# Side-chain substitutions in a minibinder against a Thalassoglobus PilZ domain protein

The target was a PilZ domain-containing protein from Thalassoglobus, and the sequence used may represent only one domain of it. The binding site lay across several β-strands and their adjoining loops, where nonpolar side chains sat among charged ones. The binder was a helical miniprotein of 64 residues.

Target sequence: MSSSSKSTSETSTPVCRRKGERSPLPVEVKILVAERAISGIVRDVTMDTKGGGHAIGISLMHFEPLSVDSEYVCQTVTQVKQLPGEFKVQVRWCRYFEDEAFVSGGIIQ

Starting binder sequence: NAEIIFEALLKVLPKMLEKKLSEKKFDKVFEVFKEGLKEMKKNGGDSEKIAEFYIKKMEKIINQ

The predicted pose of the binder on its target:
């Protein structure tokens, strides 16, 4: 076991630069789950650093759990330039938020 | 129920998008939504009143 409590942090991670990629994007979506559409909210997106103007990552809020490593089709209710009207998300993680609500993060395919 | 407070959040989404909130205000709105979820679970009998309270609270943050 590494007892080095210096732990960390000094490896010069100018990681705060990457924050410029994440953008709040409060947009209602429908998430297609097993022949149903459930309501959800995009919270934020991660933008492609090379392309600009399109999202490669996404955070969603929704009211039933989604399966990690599964893909779901999502349809925006409101048109925004950062997302196509229909897109697929491969879920990378799904976490409990509060009560019946969950938050997932994923990759836009 | 949770649906009612979720609908409250959906009502304010267009304004949040229009205002292009800072990350801090954006996060604060979702913190208020979390508070609403907790209150609705604890006291669902006053659901309409709880929803109205939290809509106003979220709008206040959005409009600051």
């Amino acid at each position: 076991m590494s007892s080095s409590s210096k732990s960390t942090s000094e490896t010069s991670t100018p990681v705060c630069r990457r924050k410029g990629e994440r953008s709040p994007l409060p947009v209602e979506v429908k998430i297609l789950v097993a022949e149903r559409a459930i309501s959800g909210i995009v919270r934020d997106v991660t933008m492609d650093t090379k392309g600009g103007g399109h999202a490669i990552g996404i955070s969603l809020m929704h009211f039933e759990p989604l399966s990690v490593d599964s893909e779901y089709v999502c349809q925006t209710v409101t048109q925004v330039k950062q997302l196509p009207g229909e897109f697929k998300v491969q879920v990378r993680w799904c976490r409990y938020f509060e009560d019946e609500a969950f938050v997932s993060g994923g990759i836009i395919q | 129920n949770a649906e009612i407070i979720f609908e409250a959040l959906l009502k304010v989404l267009p304004k949040m998008l229009e205002k292009k909130l800072s990350e801090k205000k954006f996060d604060k709105v979702f913190e208020v939504f979390k508070e609403g979820l907790k209150e609705m679970k604890k006291n669902g009998g006053d659901s309409e009143k709880i929803a109205e309270f939290y809509i106003k609270k979220m709008e206040k943050i959005i409009n600051q």

All structures and binding outcomes described here were computed, and none was measured in an assay. Each design was made from, and compared with, the best one obtained up to that point, termed the current lead.

In the starting model, the binder's first helix lay along target residues Pro26, Glu28, Ser39, Ile41 and Phe63. Its second helix ran from the target's Pro24, past Arg43 and Met61, to Phe97, Glu98 and Asp99.

## 1. Binder positions 21 and 30

The first design carried aspartate in place of both Leu21, in the loop between these helices, and Phe30, in the second helix, and was predicted to bind far worse. Leu21 had only grazed the target's Pro24, whereas Phe30 had rested against Arg43 and Met61. The variant could not be placed on the target with confidence. Exchanging an interfacial ring for a short, charged group was a plausible cause, although the two substitutions were not separated. The starting design remained the current lead.

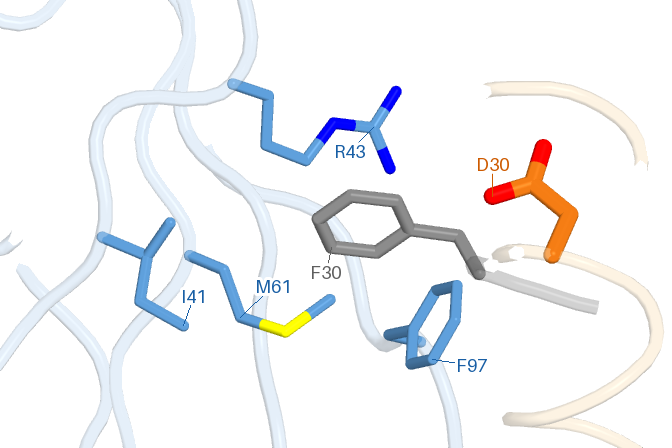
Aspartate in place of Phe30, laid onto the earlier design's pose near target Ile41, Arg43, Met61 and Phe97, with the old side chain gray, the new one orange and target residues blue. Only one of the repeated predictions is pictured each time, with dashes for its possible hydrogen bonds; the text goes by what most predictions agree on, which may be fewer bonds.

## 2. Binder position 23

Methionine in place of Glu23, early in the second helix, was predicted to be helpful. The glutamate had made only marginal contact with the target's Arg22 and Pro24, while methionine settled against Ser23 and Pro24. A flexible, nonpolar chain probably suited the proline ring better than a carboxylate did. This design became the current lead.

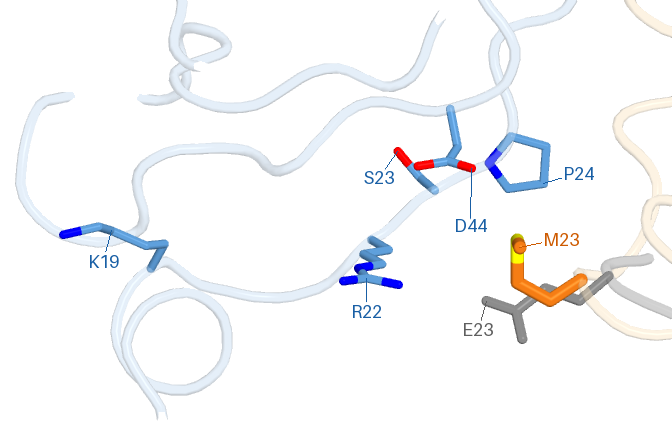
Methionine in place of Glu23, with target Arg22, Ser23, Pro24 and Asp44.

## 3. Binder position 38

With histidine in place of Lys38 in the second helix, predicted binding was essentially unchanged. Lysine had lain against the target's Glu98, and histidine formed a hydrogen bond to the same residue. One polar partner for this acid appeared to serve about as well as the other, and Lys38 was retained.

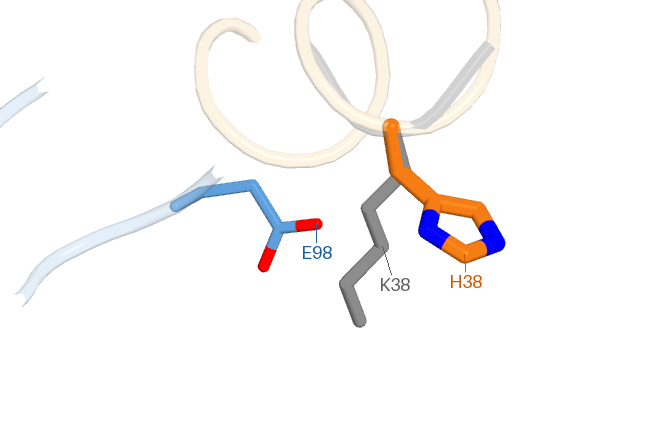
Histidine in place of Lys38, beside target Glu98.

## 4. Binder position 9

A design with alanine in place of Leu9, in the first helix, was predicted to bind worse. Leucine had packed against the target's Ile41, which the methyl group of alanine scarcely reached. The shorter side chain probably left part of this hydrophobic residue uncovered. Leu9 was kept.

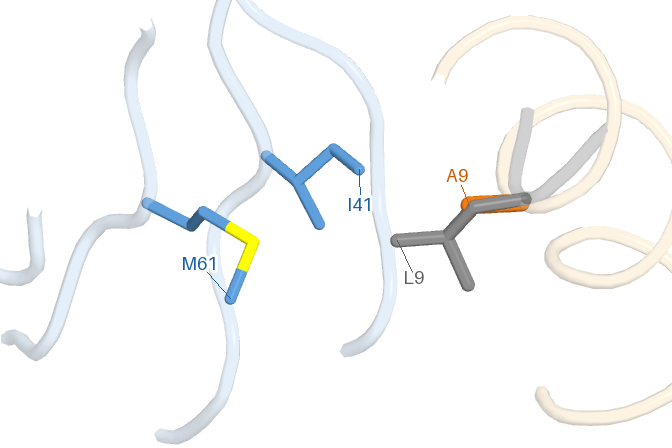
Alanine in place of Leu9, with target Ile41 and Met61.

## 5. Binder positions 10 and 13

Lysine in place of Leu10 and alanine in place of Leu13, both in the first helix, were together predicted to be harmful. Leu10 had contacted the target's Glu28 and Ile41. Lysine formed a salt bridge with Glu28 and a hydrogen bond to Ser39, but no longer packed on Ile41. Leu13 had spanned the target's Pro26, Val27, Glu28 and Ile41, of which alanine retained only Pro26. The binder's Leu17 also lost contact with Val27. The new polar interactions apparently did not make up for what was lost, and the pair was discarded.

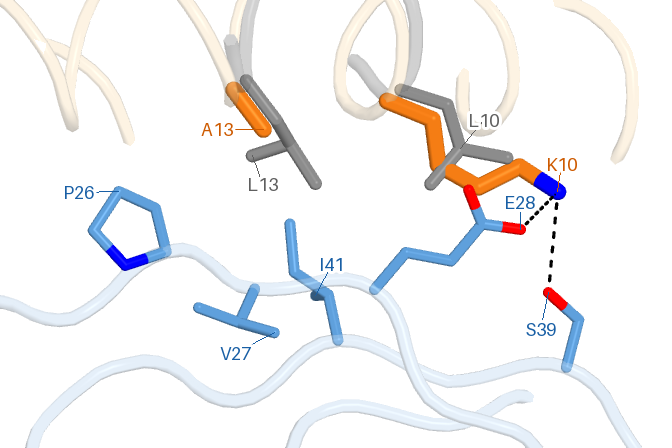
Lysine in place of Leu10 and alanine in place of Leu13, with target Pro26, Val27, Glu28, Ser39 and Ile41.

## 6. Binder position 13

Alanine in place of Leu13, made alone, was predicted to improve binding. It again touched only the target's Pro26, but the binder's Leu17 now gained contact with target Leu25. The smaller residue may have let the helix settle more comfortably against the target, although the contacts did not establish this. The comparison implicated Lys10 in the decline of design 5, perhaps because a charged side chain was a poor neighbor for target Ile41. Ala13 entered the current lead.

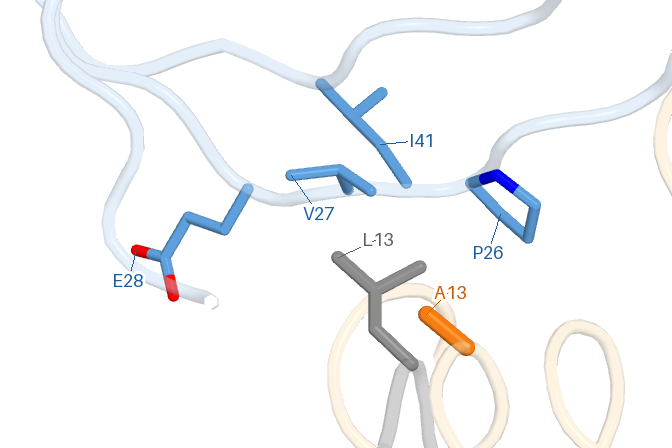
Alanine in place of Leu13, with target Pro26, Val27, Glu28 and Ile41.

## 7. Binder position 41

Histidine in place of Lys41, late in the second helix, was predicted to be harmless but of no benefit. Both side chains lay against the target's Asp99, and histidine added a hydrogen bond to it. Elsewhere, the binder's Asp27 gained a salt bridge with target Arg22. Such polar interactions may contribute little where water competes for the same groups. The current lead kept Lys41.

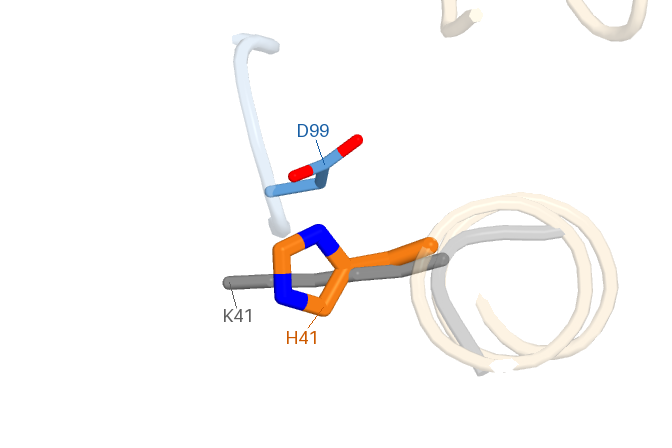
Histidine in place of Lys41, beside target Asp99.

## 8. Binder position 6

Tyrosine in place of Phe6, near the start of the first helix, was predicted to bind far worse. Like phenylalanine, it packed against the target's Ser39, Gly40, Ile41 and Phe63, and it also formed a hydrogen bond to the Gly40 backbone. These contacts did not explain the decline. Burying the hydroxyl may have cost more than the bond returned. The substitution was not adopted.

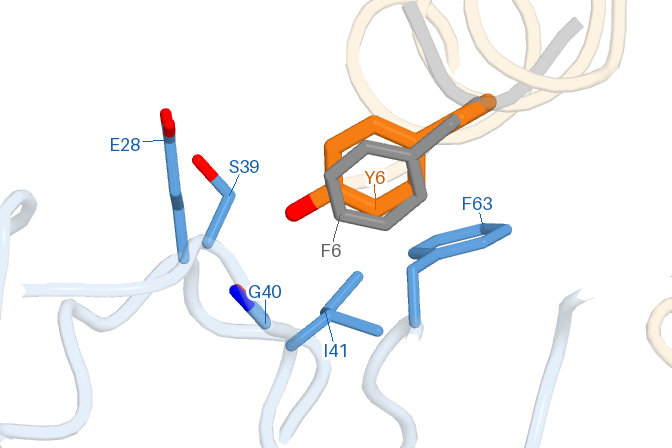
Tyrosine in place of Phe6, with target Ser39, Gly40, Ile41 and Phe63.

## 9. Binder position 6

Serine in place of Phe6 was predicted to be very harmful. It remained in contact with the target's Phe63 but lost Ser39, Gly40 and Ile41. A small polar residue presumably could not cover the strand surface on which the ring had rested, and Phe6 stayed.

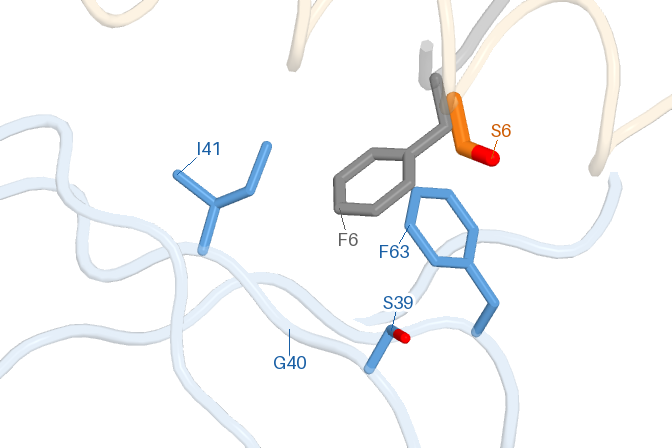
Serine in place of Phe6, with target Ser39, Gly40, Ile41 and Phe63.

## 10. Binder positions 10 and 21

The next design combined phenylalanine in place of Leu10 with glutamate in place of Leu21, and its predicted binding was much worse. At loop position 21, both side chains merely brushed the target's Pro24. Phe10 kept the leucine's contacts with target Glu28 and Ile41 and extended to Ser39 and Gly40. Meanwhile, the binder's Phe6 left Gly40 and Ile41 and gained contact with target Met61 and His62. The new ring may thus have crowded Phe6 out of its site, though an effect of Glu21 could not be excluded. Neither substitution was kept.

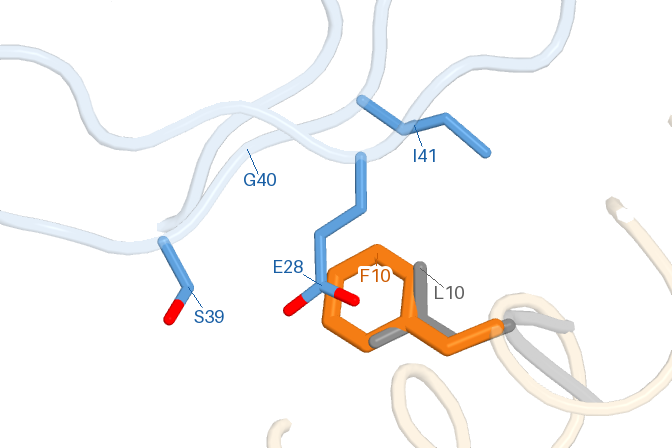
Phenylalanine in place of Leu10, with target Glu28, Ser39, Gly40 and Ile41.

## 11. Binder positions 13 and 37

Tryptophan in place of Ala13, together with asparagine in place of Leu37 in the second helix, was predicted to weaken binding greatly. Ala13 had sat against the target's Pro26, and Leu37 against Phe97, Glu98 and Asp99. The variant yielded no reliable model of the complex. The indole may have been too bulky for a site that favored alanine over leucine, and asparagine may have been too polar to lie against Phe97. Either could have been responsible, and the current lead was unchanged.

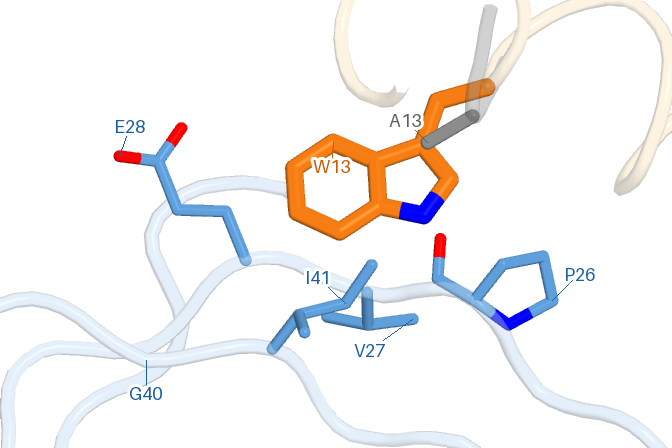
Tryptophan in place of Ala13, with target Pro26, Val27, Glu28, Gly40 and Ile41.

## 12. Binder positions 17 and 34

A design with arginine in place of both Leu17, in the first helix, and Lys34, in the second, was predicted to bind better. Leu17 had packed against the target's Leu25, Pro26 and Val27. Arg17 kept only Pro26 but formed a hydrogen bond to its backbone. Arg34 preserved the lysine's contacts with target Phe97 and Glu98 and added a hydrogen bond to the Phe97 backbone. Arginine can lay its aliphatic stem on a surface while its guanidinium reaches a carbonyl, which may have helped at either position. The individual contributions were unresolved, and both were carried forward.

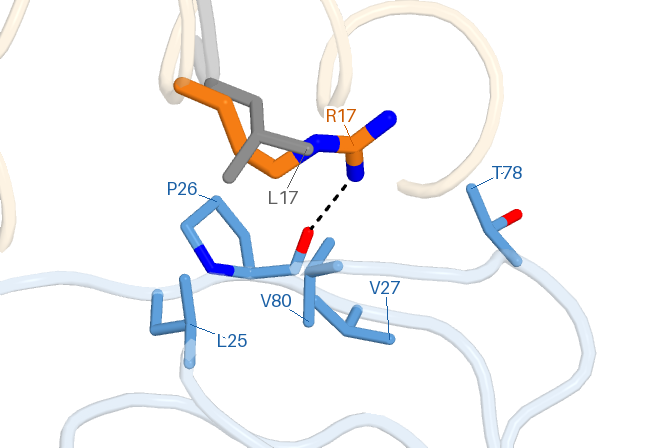
Arginine in place of Leu17, with target Leu25, Pro26, Val27, Thr78 and Val80.

## 13. Binder position 6

Leucine in place of Phe6 was predicted to be harmful. In the current lead, the ring contacted the target's Gly40, Ile41 and Phe63, whereas leucine reached Ser39 and Phe63 only. Taken with the tyrosine and serine designs, this suggested a need for a flat, wholly nonpolar ring rather than hydrophobicity alone. Phe6 was retained.

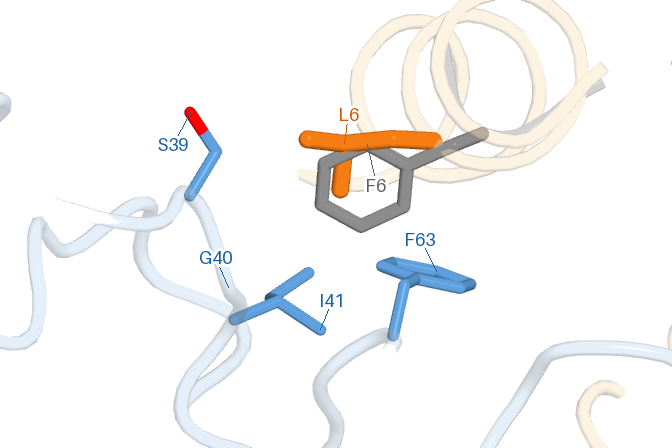
Leucine in place of Phe6, with target Ser39, Gly40, Ile41 and Phe63.

## 14. Binder positions 26 and 30

Serine in place of Phe26 and tryptophan in place of Phe30, a turn apart in the second helix, were jointly predicted to be helpful. Phe26 had contacted the target's Pro24, Pro26 and Arg43, while serine touched only Pro24. Trp30 maintained the packing on target Arg43 and Met61 and also reached Ile41. Elsewhere, the binder's Phe6 gained contact with Met61, and its Asp27 lost a salt bridge with Arg43. The serine may have made room for the indole to cover more hydrophobic surface, but neither substitution was tested alone. This design became the current lead.

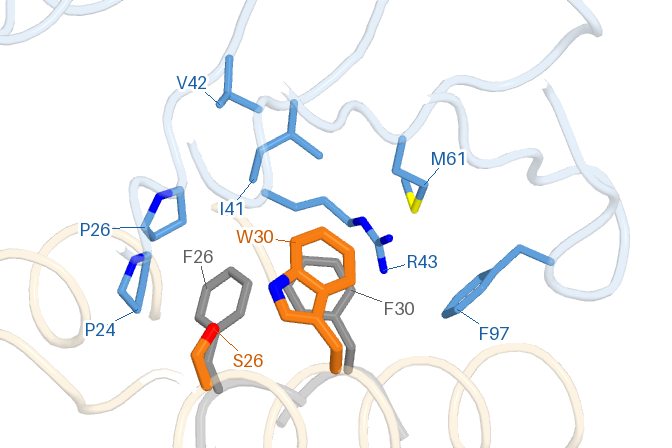
Serine in place of Phe26 and tryptophan in place of Phe30, with target Pro24, Pro26, Ile41, Arg43 and Met61.

## 15. Binder position 34

With tryptophan in place of Arg34, the design was predicted to bind worse. In the current lead, arginine packed on the target's Phe97 and Glu98, with a hydrogen bond to the backbone of the former and a salt bridge to the latter. Tryptophan gave up both polar interactions and lay against target Met61, Phe97, Ala101 and Val103. The binder's Phe33 and Leu37 both lost contact with Phe97, suggesting that the indole had gained its packing at its neighbors' expense. Arg34 was kept.

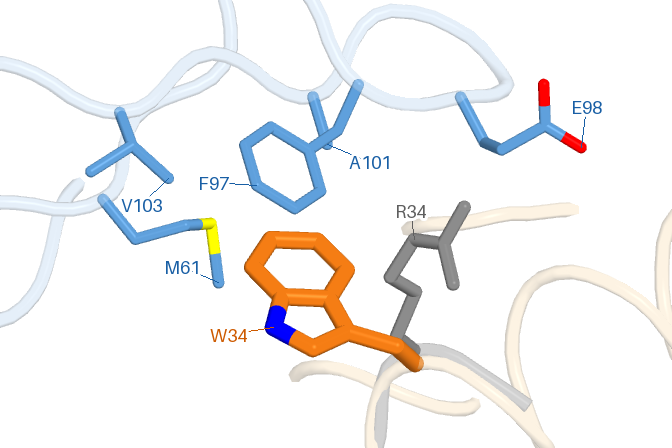
Tryptophan in place of Arg34, with target Met61, Phe97, Glu98, Ala101 and Val103.

## 16. Binder positions 22 and 37

Aspartate in place of Ser22, in the loop, combined with alanine in place of Leu37, was predicted to be severely harmful. Ser22 had been in faint contact with the target's Pro24, and Leu37 had covered Phe97, Glu98 and Asp99. No dependable binding pose was obtained. As in design 11, the decline accompanied removal of Leu37, which suggested that its nonpolar bulk mattered, although each design contained a second substitution. The pair was not adopted.

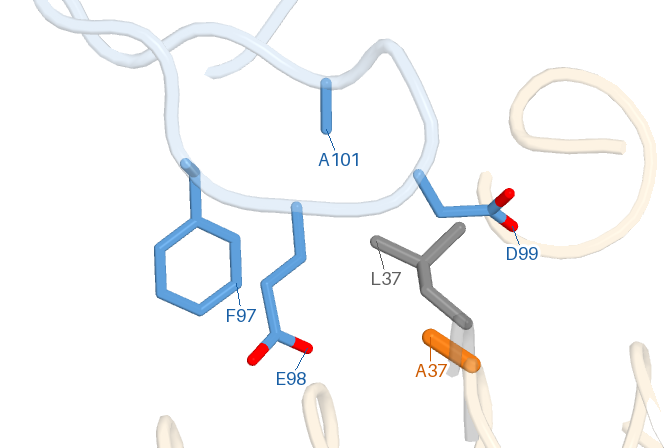
Alanine in place of Leu37, with target Phe97, Glu98, Asp99 and Ala101.

## The final design

Design 14 was the best overall. It was predicted to bind far better than the starting design, and its interface was modelled with confidence. It differed from the start at Ala13, Arg17, Met23, Ser26, Trp30 and Arg34.

Final binder sequence: NAEIIFEALLKVAPKMREKKLSMKKSDKVWEVFREGLKEMKKNGGDSEKIAEFYIKKMEKIINQ

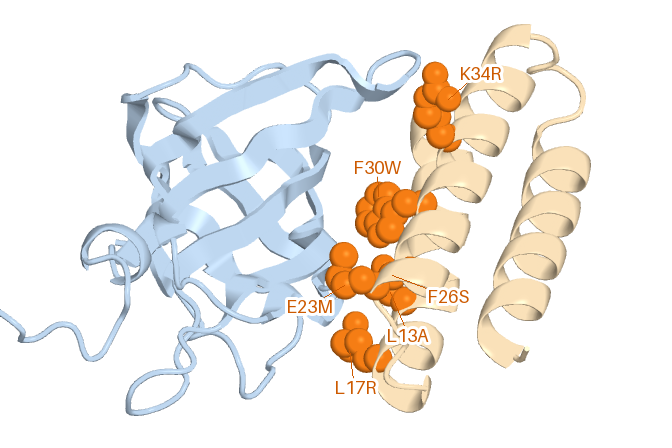
The final complex, with the target pale blue, the binder pale orange and the side chains that differ from the start shown as orange spheres.

## What the target favored in a binder

The predictions favored nonpolar cover over the target's Ile41, Met61 and Phe63. This came from phenylalanine at binder position 6, leucine at 9 and tryptophan at 30, the last paired with serine at 26. Leucine remained the preferred residue at 10. Near the target's Pro24 and Pro26, the predictions favored methionine at binder position 23 and the small alanine at 13.

The target's Phe97 was met by binder Phe33, which was never varied, and Leu37, which was changed only in paired substitutions. Arginines at binder positions 17 and 34, favored as a pair, combined packing with hydrogen bonds to the target backbone. At 38 and 41, facing the target's acidic Glu98 and Asp99, lysine and histidine were predicted to serve about equally well.

The predictions argued against tyrosine, serine or leucine at binder position 6, alanine at 9, lysine at 10 and tryptophan at 34. Paired substitutions also cast less certain doubt on large rings at 10 and 13, aspartate at 30, small or polar residues at 37, and acidic residues at loop positions 21 and 22. An added hydrogen bond or salt bridge did not by itself ensure better predicted binding, and a larger side chain appeared useful only where its neighbors left room for it.